Student: The target is an IrrE N-terminal-like domain-containing protein.

Target sequence: MPAATIVRFPALGRAPGAVEVRVSWASDRRRRTAWSPWAELARRPDILLHRCRLDEGRGWWCPDERVILLDDRLDRRAARCVLAHELGHVVLGHTGLPDVTGADRLSARAEVAADQWAARRLVPRPELRRALALYPDDEAAAAAELDVTAEMLRVRLTDVVRRQGRLPRSS

Starting minibinder: MTEEEEARRLLARIEAAIEELREELLAEGRPGSAPAEVEGVNITVTNPQGRPPGDEPARFDVTLVMPEEIYERLRAL

Here is the predicted structure of the unmutated complex.
């Protein structure tokens, strides 16, 4: 039987026309068909995650400490995208370290690579194609359908254009 | 897409969001709640105890708040 009835003890919402439903939810890992940065992080128990107020940036990968920091002001969708970006640094082996002659350029390239890695994981081509078919002229709606920030969707779209010369079509 | 197909797609998106919110709460490792919104449905997942024990599936409290017309379409599935 499929995912079942999730509505068990409905209660009317406080505002007219709204319904509140409370459900005791049993986790089922088999329901996950899409890549998740939280699940990816869980497969690396040596990496710790801390949410804290950051003075600069929205996330950091600290390779020596093996810690990912996420700004505690990020909403859920932003945190999802920032975590994916930091995992990009982990997977690509970025140590974030300088040489005297190219530190800024190397850092910029590493940031672009982490973004591209994250975008490809968060937004696979079939899902991108479907979202663009649903919302061909509404970037914000397409990003919401994909559960990513508009910024991350733009990273993915740019990546597709550079590799193939055209945006994918779903029809 | 039929009204029924749209409702099934919405339900699947809600279920996926709940699972990811659960994963987010577990990754943070502390008691708390995580919110999401999917197509007018406000979702709150609560993990009052933090990390679940052992390998057993954990149960989480989920609150959904939605317009009545959305509720009726989902209930009809």
């Amino acid at each position: 039987m499929p995912a079942a009835t999730i509505v068990r003890f409905p209660a009317l919402g406080r505002a007219p026309g709204a319904v509140e439903v409370r459900v005791s939810w049993a986790s089922d890992r088999r329901r996950r068909t899409a890549w998740s940065p939280w699940a990816e992080l869980a497969r690396r128990p040596d990496i710790l995650l801390h949410r804290c107020r950051l003075d600069e940036g929205r996330g950091w990968w600290c390779p020596d400490e093996r810690v990912i920091l996420l700004d505690d002001r990020l909403d859920r969708r932003a945190a999802r995208c920032v975590l994916a970006h930091e995992l990009g640094h982990v997977v690509l082996g970025h140590t974030g370290l300088p040489d005297v002659t190219g530190a800024d350029r190397l850092s910029a390239r590493a940031e672009v690579a982490a973004d591209q890695w994250a975008a490809r994981r968060l937004v696979p081509r079939p899902e991108l194609r479907r979202a663009l078919a649903l919302y061909p002229d509404d970037e914000a709606a397409a990003a919401a359908e994909l559960d990513v920030t508009a910024e991350m969707l733009r990273v993915r779209l740019t990546d597709v254009v550079r590799r193939q010369g055209r945006l994918p079509r779903s029809s | 897409m039929t009204e029924e197909e749209e409702a099934r797609r919405l339900l699947a998106r809600i279920e996926a969001a709940i699972e990811e919110l659960r994963e987010e709460l577990l990754a943070e490792g502390r008691p708390g709640s995580a919110p999401a919104e999917v197509e007018g449905v406000n979702i709150t997942v609560t993990n009052p105890q933090g990390r679940p024990p052992g390998d057993e599936p954990a149960r989480f409290d989920v609150t959904l708040v939605m317009p009545e017309e959305i509720y009726e379409r989902l209930r009809a599935l």

Tutor: Every structure and change in binding here is predicted, not measured.

Student: Is binding lost with the binder replacements alanine 36 to leucine and leucine 64 to alanine?

Tutor: Yes, predicted binding declines, so the starting design remains the running best. There, Ala36 rests against target Arg76, and Leu64 pairs its backbone with target Val21. Alanine could keep that hydrogen bond but offers less hydrophobic surface. The mutant has no reliable placement on the target, leaving the cause uncertain.

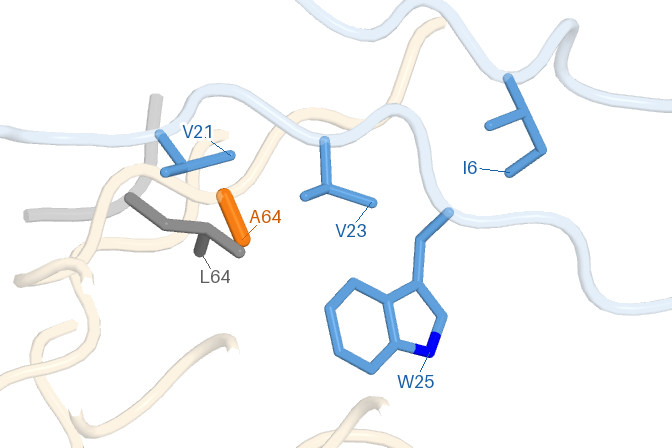
Leucine 64 to alanine near target Ile6, Val21 and Val23, with the old side chain gray, the new one orange and target residues blue. Throughout, dashed lines are the polar contacts of just the one model drawn; a bond that most other predictions lack is treated as absent in the text.

Student: With glutamate 28 to arginine, proline 35 to alanine and phenylalanine 60 to tyrosine, does the binder become less sticky?

Tutor: Yes, far less sticky in the prediction. Binder Glu28 grazes target Arg51, Pro35 grazes target Arg76, and Phe60 pairs with the backbone of target Trp25. A new arginine might repel Arg51, but no dependable complex emerges to show it.

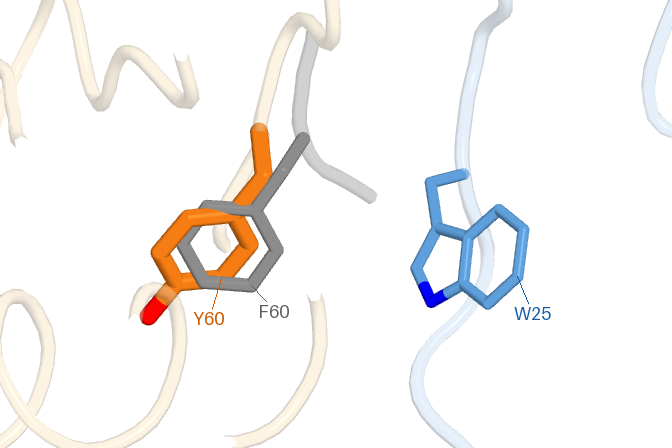
Phenylalanine 60 to tyrosine beside target Trp25, overlaid on the earlier pose.

Student: Might leucine 11 to alanine, glutamate 20 to proline and aspartate 61 to asparagine make a poorer binder?

Tutor: Yes, much poorer binding is expected. Binder Leu11 and Asp61 hardly engage, whereas Glu20 lies against target Trp38 and forms a salt bridge with target Arg80. Proline removes that charge and probably disrupts the first helix, although the mutant's position is unresolved.

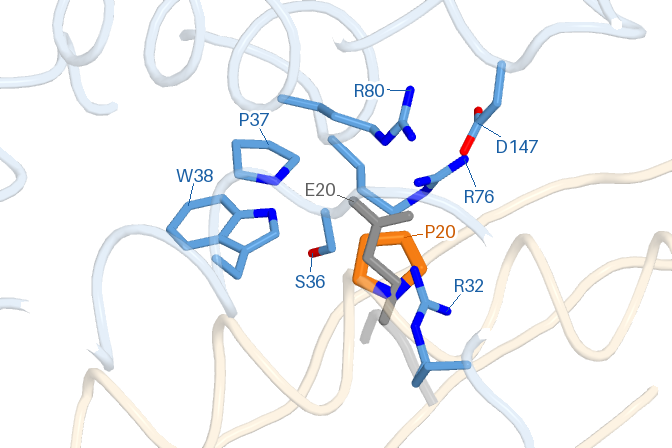
Glutamate 20 to proline near target Trp38 and Arg80, overlaid on the earlier pose.

Student: If glutamate 24 to lysine and leucine 64 to methionine were the only differences from the running best, would binding remain the same?

Tutor: No, it is predicted to decrease sharply. Binder Glu24 touches target Trp38 and pairs with the charge of target Arg51, which lysine would plausibly repel. Methionine could retain the backbone bond to target Val21, but without a trustworthy structure its part is unknown.

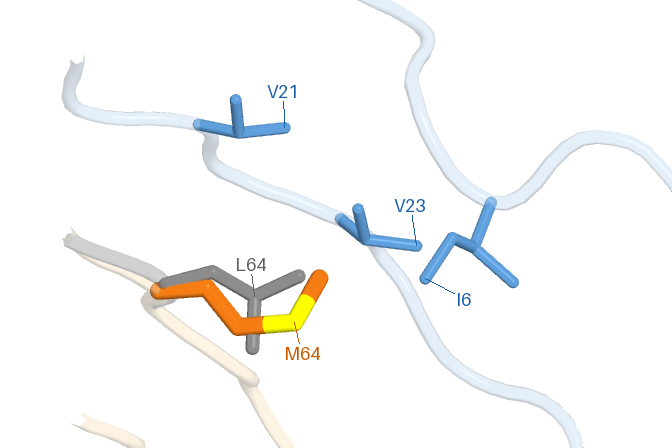
Leucine 64 to methionine near target Ile6, Val21 and Val23, overlaid on the earlier pose.

Student: Should alanine 36 to leucine and proline 67 to glutamate go into affinity maturation?

Tutor: No, they seem to undermine predicted binding severely. Binder Pro67 only brushes target Gly17 and Ala18. Both mutants carrying Leu36 lack a clear placement, hinting at limited room beside target Arg76, though neither isolates that replacement.

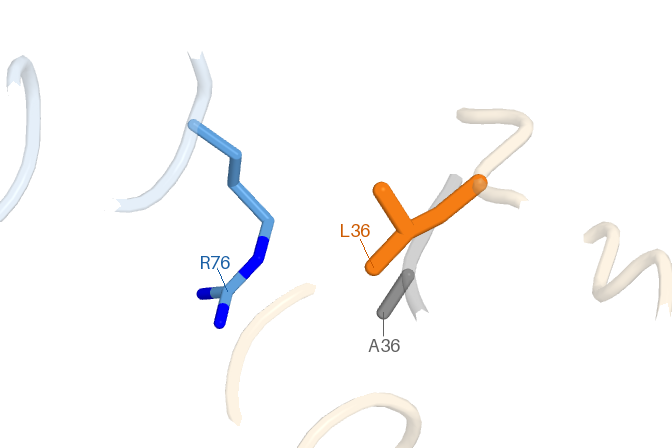
Alanine 36 to leucine beside target Arg76.

Student: Do glutamate 15 to tryptophan and arginine 59 to histidine reduce binding?

Tutor: Yes, they reduce computed binding. Binder Glu15 lies against target Trp25, which binder Arg59 just reaches. Tryptophan may be too bulky there, but the complex is too uncertain to tell.

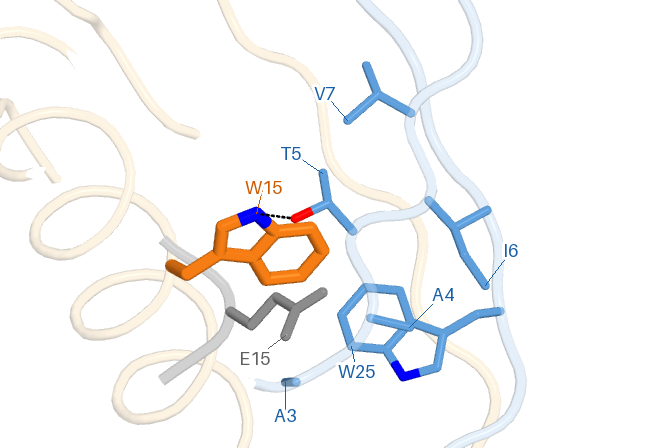
Glutamate 15 to tryptophan near target Thr5, Ile6 and Trp25.

Student: Is binding lost with glutamate 23 to arginine, methionine 66 to isoleucine and glutamate 68 to aspartate?

Tutor: Yes, predicted binding declines steeply. Binder Glu23 forms a salt bridge with target Arg32 and a hydrogen bond with target Ser36, so charge reversal is a suspect. Binder Met66 and Glu68 make backbone bonds to target Val19 and Gly17, and whether those survive is unclear.

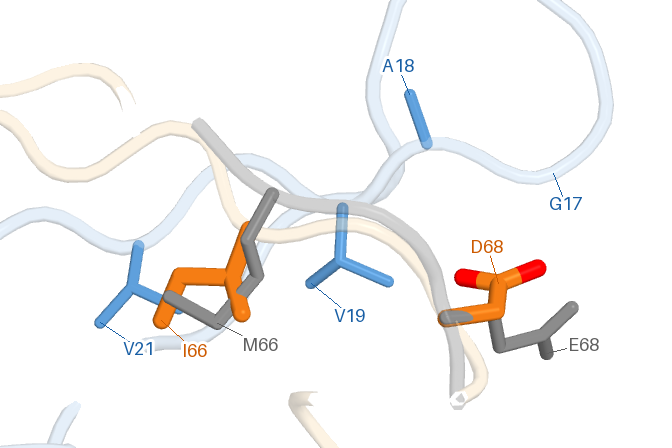
Glutamate 68 to aspartate and methionine 66 to isoleucine near target Gly17 and Val19, overlaid on the earlier pose.

Student: With arginine 13 to glutamate, glutamate 15 to leucine and isoleucine 18 to alanine, is the binder less sticky?

Tutor: Yes, it is modelled as much less sticky, with no settled arrangement. Binder Arg13 forms a salt bridge with target Glu145, while Glu15 and Ile18 cover target Trp25. Setting acid against acid and shrinking a hydrophobic contact could both hurt.

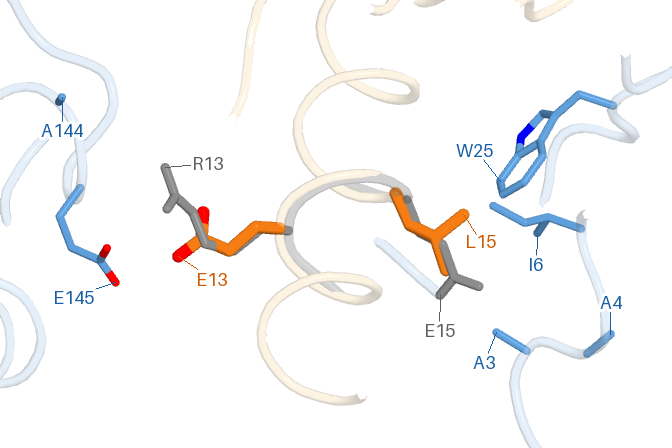
Arginine 13 to glutamate and glutamate 15 to leucine with target Trp25 and Glu145, overlaid on the earlier pose.

Student: Might the mutant with glutamate 15 to aspartate, glutamate 19 to tyrosine and glutamate 28 to methionine bind more poorly?

Tutor: No, it is predicted to bind better and becomes the running best. Asp15 gains hydrogen bonds to target Trp25 and the backbone of target Asp28. Tyr19 stays against target Arg32 but gives up glutamate's hydrogen bonds and salt bridge, and Met28 remains peripheral. Binder Leu11 and Ile14 now also meet Trp25. These gains may outweigh the losses, which include binder Phe60's backbone bond, but no single replacement can be credited.

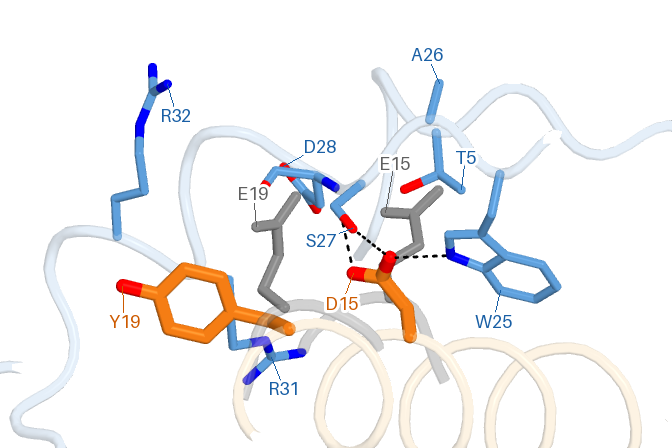
Glutamate 15 to aspartate and glutamate 19 to tyrosine near target Trp25, Asp28 and Arg32.

Student: If the running best gained alanine 17 to arginine, leucine 21 to phenylalanine and arginine 75 to leucine, would binding remain the same?

Tutor: No, a large decrease is expected. Binder Ala17 and Leu21 both touch target Arg76, where added positive charge or bulk may be unwelcome. Binder Arg75 lies on target Phe9 and Ala11. The new contacts cannot be read reliably.

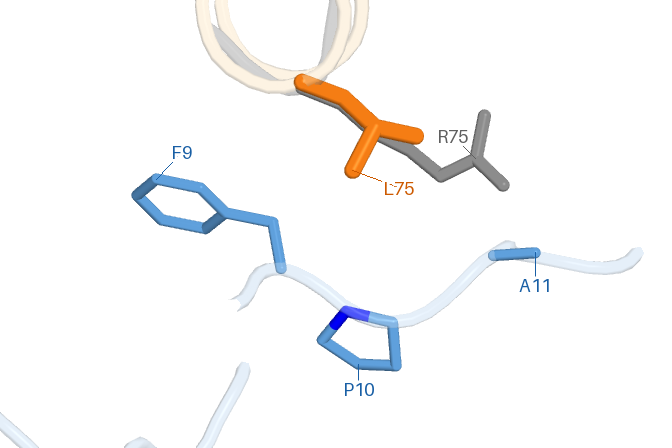
Arginine 75 to leucine near target Phe9 and Ala11, overlaid on the earlier pose.

Student: Should leucine 64 to tyrosine, tyrosine 71 to lysine and arginine 75 to aspartate go into affinity maturation?

Tutor: No, they seem to weaken predicted binding greatly. Binder Leu64 and Tyr71 together cover the target's hydrophobic Phe9, Leu12, Val19, Val21 and Val23. In the mutant, the binder shifts, Tyr64 only skims this patch, and Lys71 and Asp75 make no lasting contact. Polar and charged groups probably suit this greasy surface poorly.

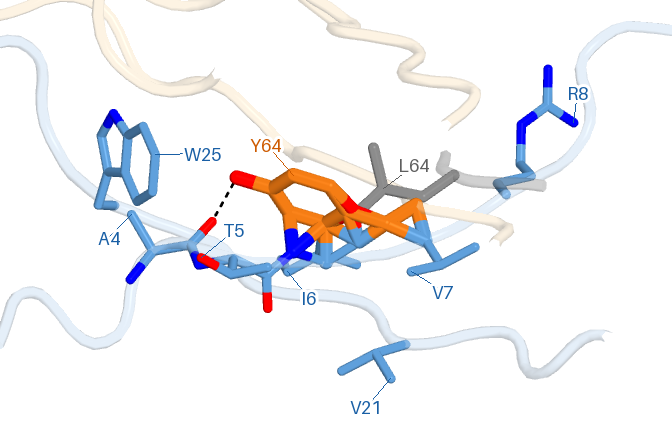
Leucine 64 to tyrosine near target Ile6, Val21 and Trp25.

Student: Do glutamate 24 to arginine and aspartate 61 to glutamate reduce binding?

Tutor: Yes, they greatly reduce predicted binding, leaving no convincing complex. Binder Asp61 has no stable contact to lose, but Glu24 pairs with target Arg51. As with lysine, repulsion is a reasonable inference, though both mutants carry another replacement.

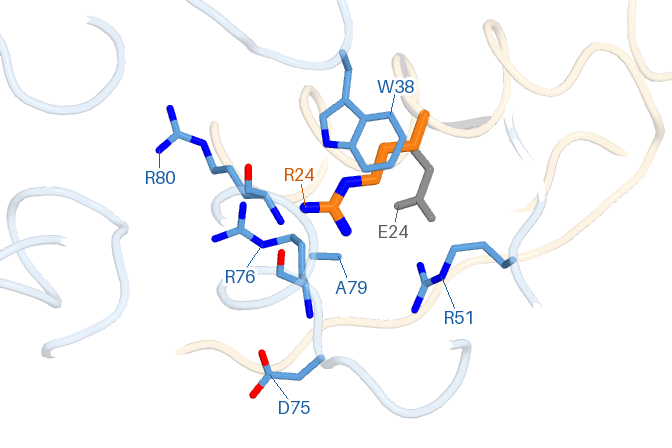
Glutamate 24 to arginine near target Trp38, Arg51 and Arg76, overlaid on the earlier pose.

Student: Is binding lost with glutamate 24 to tyrosine and valine 62 to alanine?

Tutor: No, the prediction is a gain, and both join the running best. Tyr24 gives up the salt bridge but lies against target Trp38 and Arg76, and an aromatic ring can suit both neighbours. So an acid appears dispensable here. Ala62 keeps the backbone bond to target Val23 while its packing moves from that residue to target Trp25. The whole binder also shifts, further blurring each replacement's share.

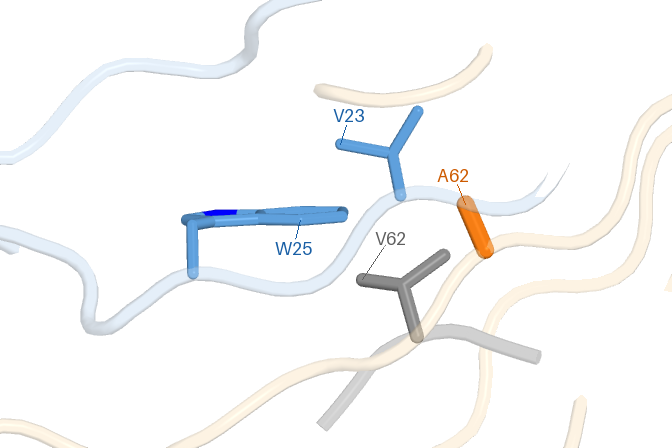
Valine 62 to alanine beside target Val23 and Trp25.

Student: With arginine 9 to alanine, tyrosine 19 to aspartate and arginine 22 to valine, does the binder become less sticky?

Tutor: Yes, far less sticky, as computed. Ala9 loses contact with target Arg130, and Asp19 loses tyrosine's packing against target Arg31 and Arg32, despite its complementary charge. Val22 trades a hydrogen bond to target Ser27 for contact with target Trp25. The shorter side chains may simply fail to reach their former partners.

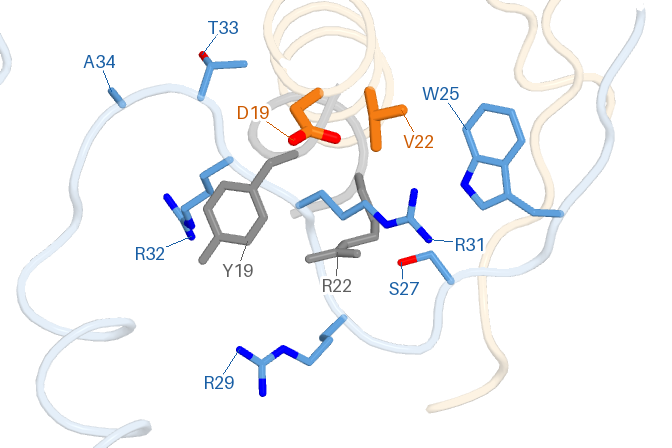
Tyrosine 19 to aspartate and arginine 22 to valine near target Trp25, Ser27, Arg31 and Arg32.

Student: Might glutamate 20 to glutamine, arginine 59 to phenylalanine and methionine 66 to alanine give poorer binding?

Tutor: Yes, much poorer binding is expected. In the running best, Glu20 forms salt bridges with target Arg76 and Arg80, which neutral glutamine cannot do. Binder Arg59 is marginal, and Met66 pairs with the backbone of target Val19. Lost charge is a plausible cause, but the mutant cannot be placed with confidence.

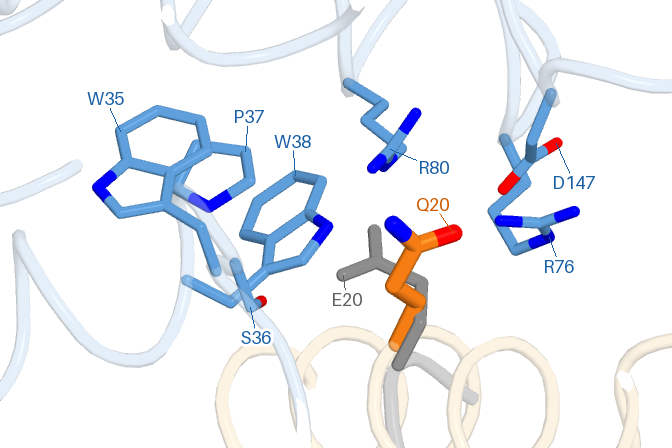
Glutamate 20 to glutamine near target Trp38, Arg76 and Arg80, overlaid on the earlier pose.

Student: If glutamate 20 to aspartate, phenylalanine 60 to leucine and threonine 63 to lysine were the only differences from the running best, would binding remain the same?

Tutor: No, it is predicted to increase, and all three are kept. Binder Asp20 retains both salt bridges and the hydrogen bond to target Trp38. Leu60 preserves the backbone bond and packing with target Trp25. Lys63 still touches target Glu20 and now meets target Arg22, despite their like charges. Binder Arg9 also regains a salt bridge with target Glu145. These contacts don't single out the source of the gain.

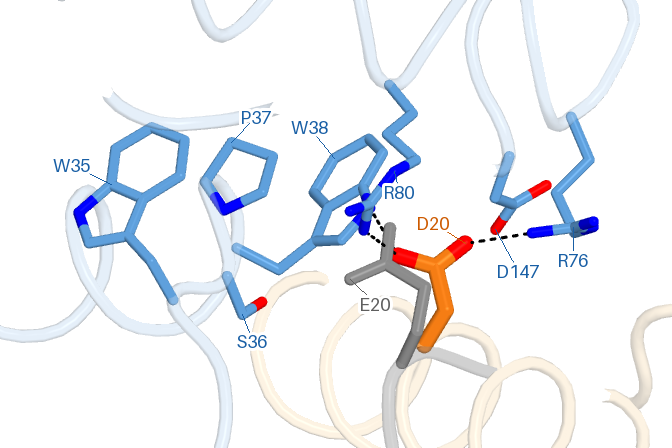
Glutamate 20 to aspartate near target Trp38, Arg76 and Arg80.

Student: Which design is best overall?

Tutor: That mutant, which is predicted to bind far better than the start. It carries Asp15, Tyr19, Asp20, Tyr24, Met28, Leu60, Ala62 and Lys63.

Final sequence: MTEEEEARRLLARIDAAIYDLREYLLAMGRPGSAPAEVEGVNITVTNPQGRPPGDEPARLDAKLVMPEEIYERLRAL

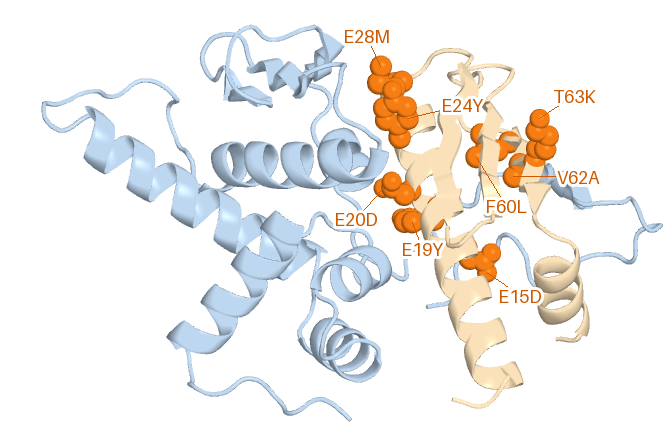
The final complex, with the target pale blue, the binder pale orange and side chains that differ from the start as orange spheres.

Student: What does this target want from a binder?

Tutor: The predictions favor a strand whose positions 60, 62, 64 and 66 pair with the backbones of target Trp25, Val23, Val21 and Val19. Leucine at 60 and alanine at 62 suffice, while binder Leu64, Met66 and Tyr71 cover the hydrophobic patch around target Phe9.

Along the binder's first helix, they favor an acid at 20 facing target Arg76 and Arg80, and arginines at 9 and 13 near target Glu145. The improved designs also point to aspartate at 15, hydrophobic Ile18 against target Trp25, tyrosine at 19, and Tyr24 against target Trp38.

They argue against positive charge at binder positions 17, 23 and 24, removing the acid at 20, leucine at 36, and polar or charged replacements over the hydrophobic patch. Because every mutant combines replacements, each of these preferences remains an inference.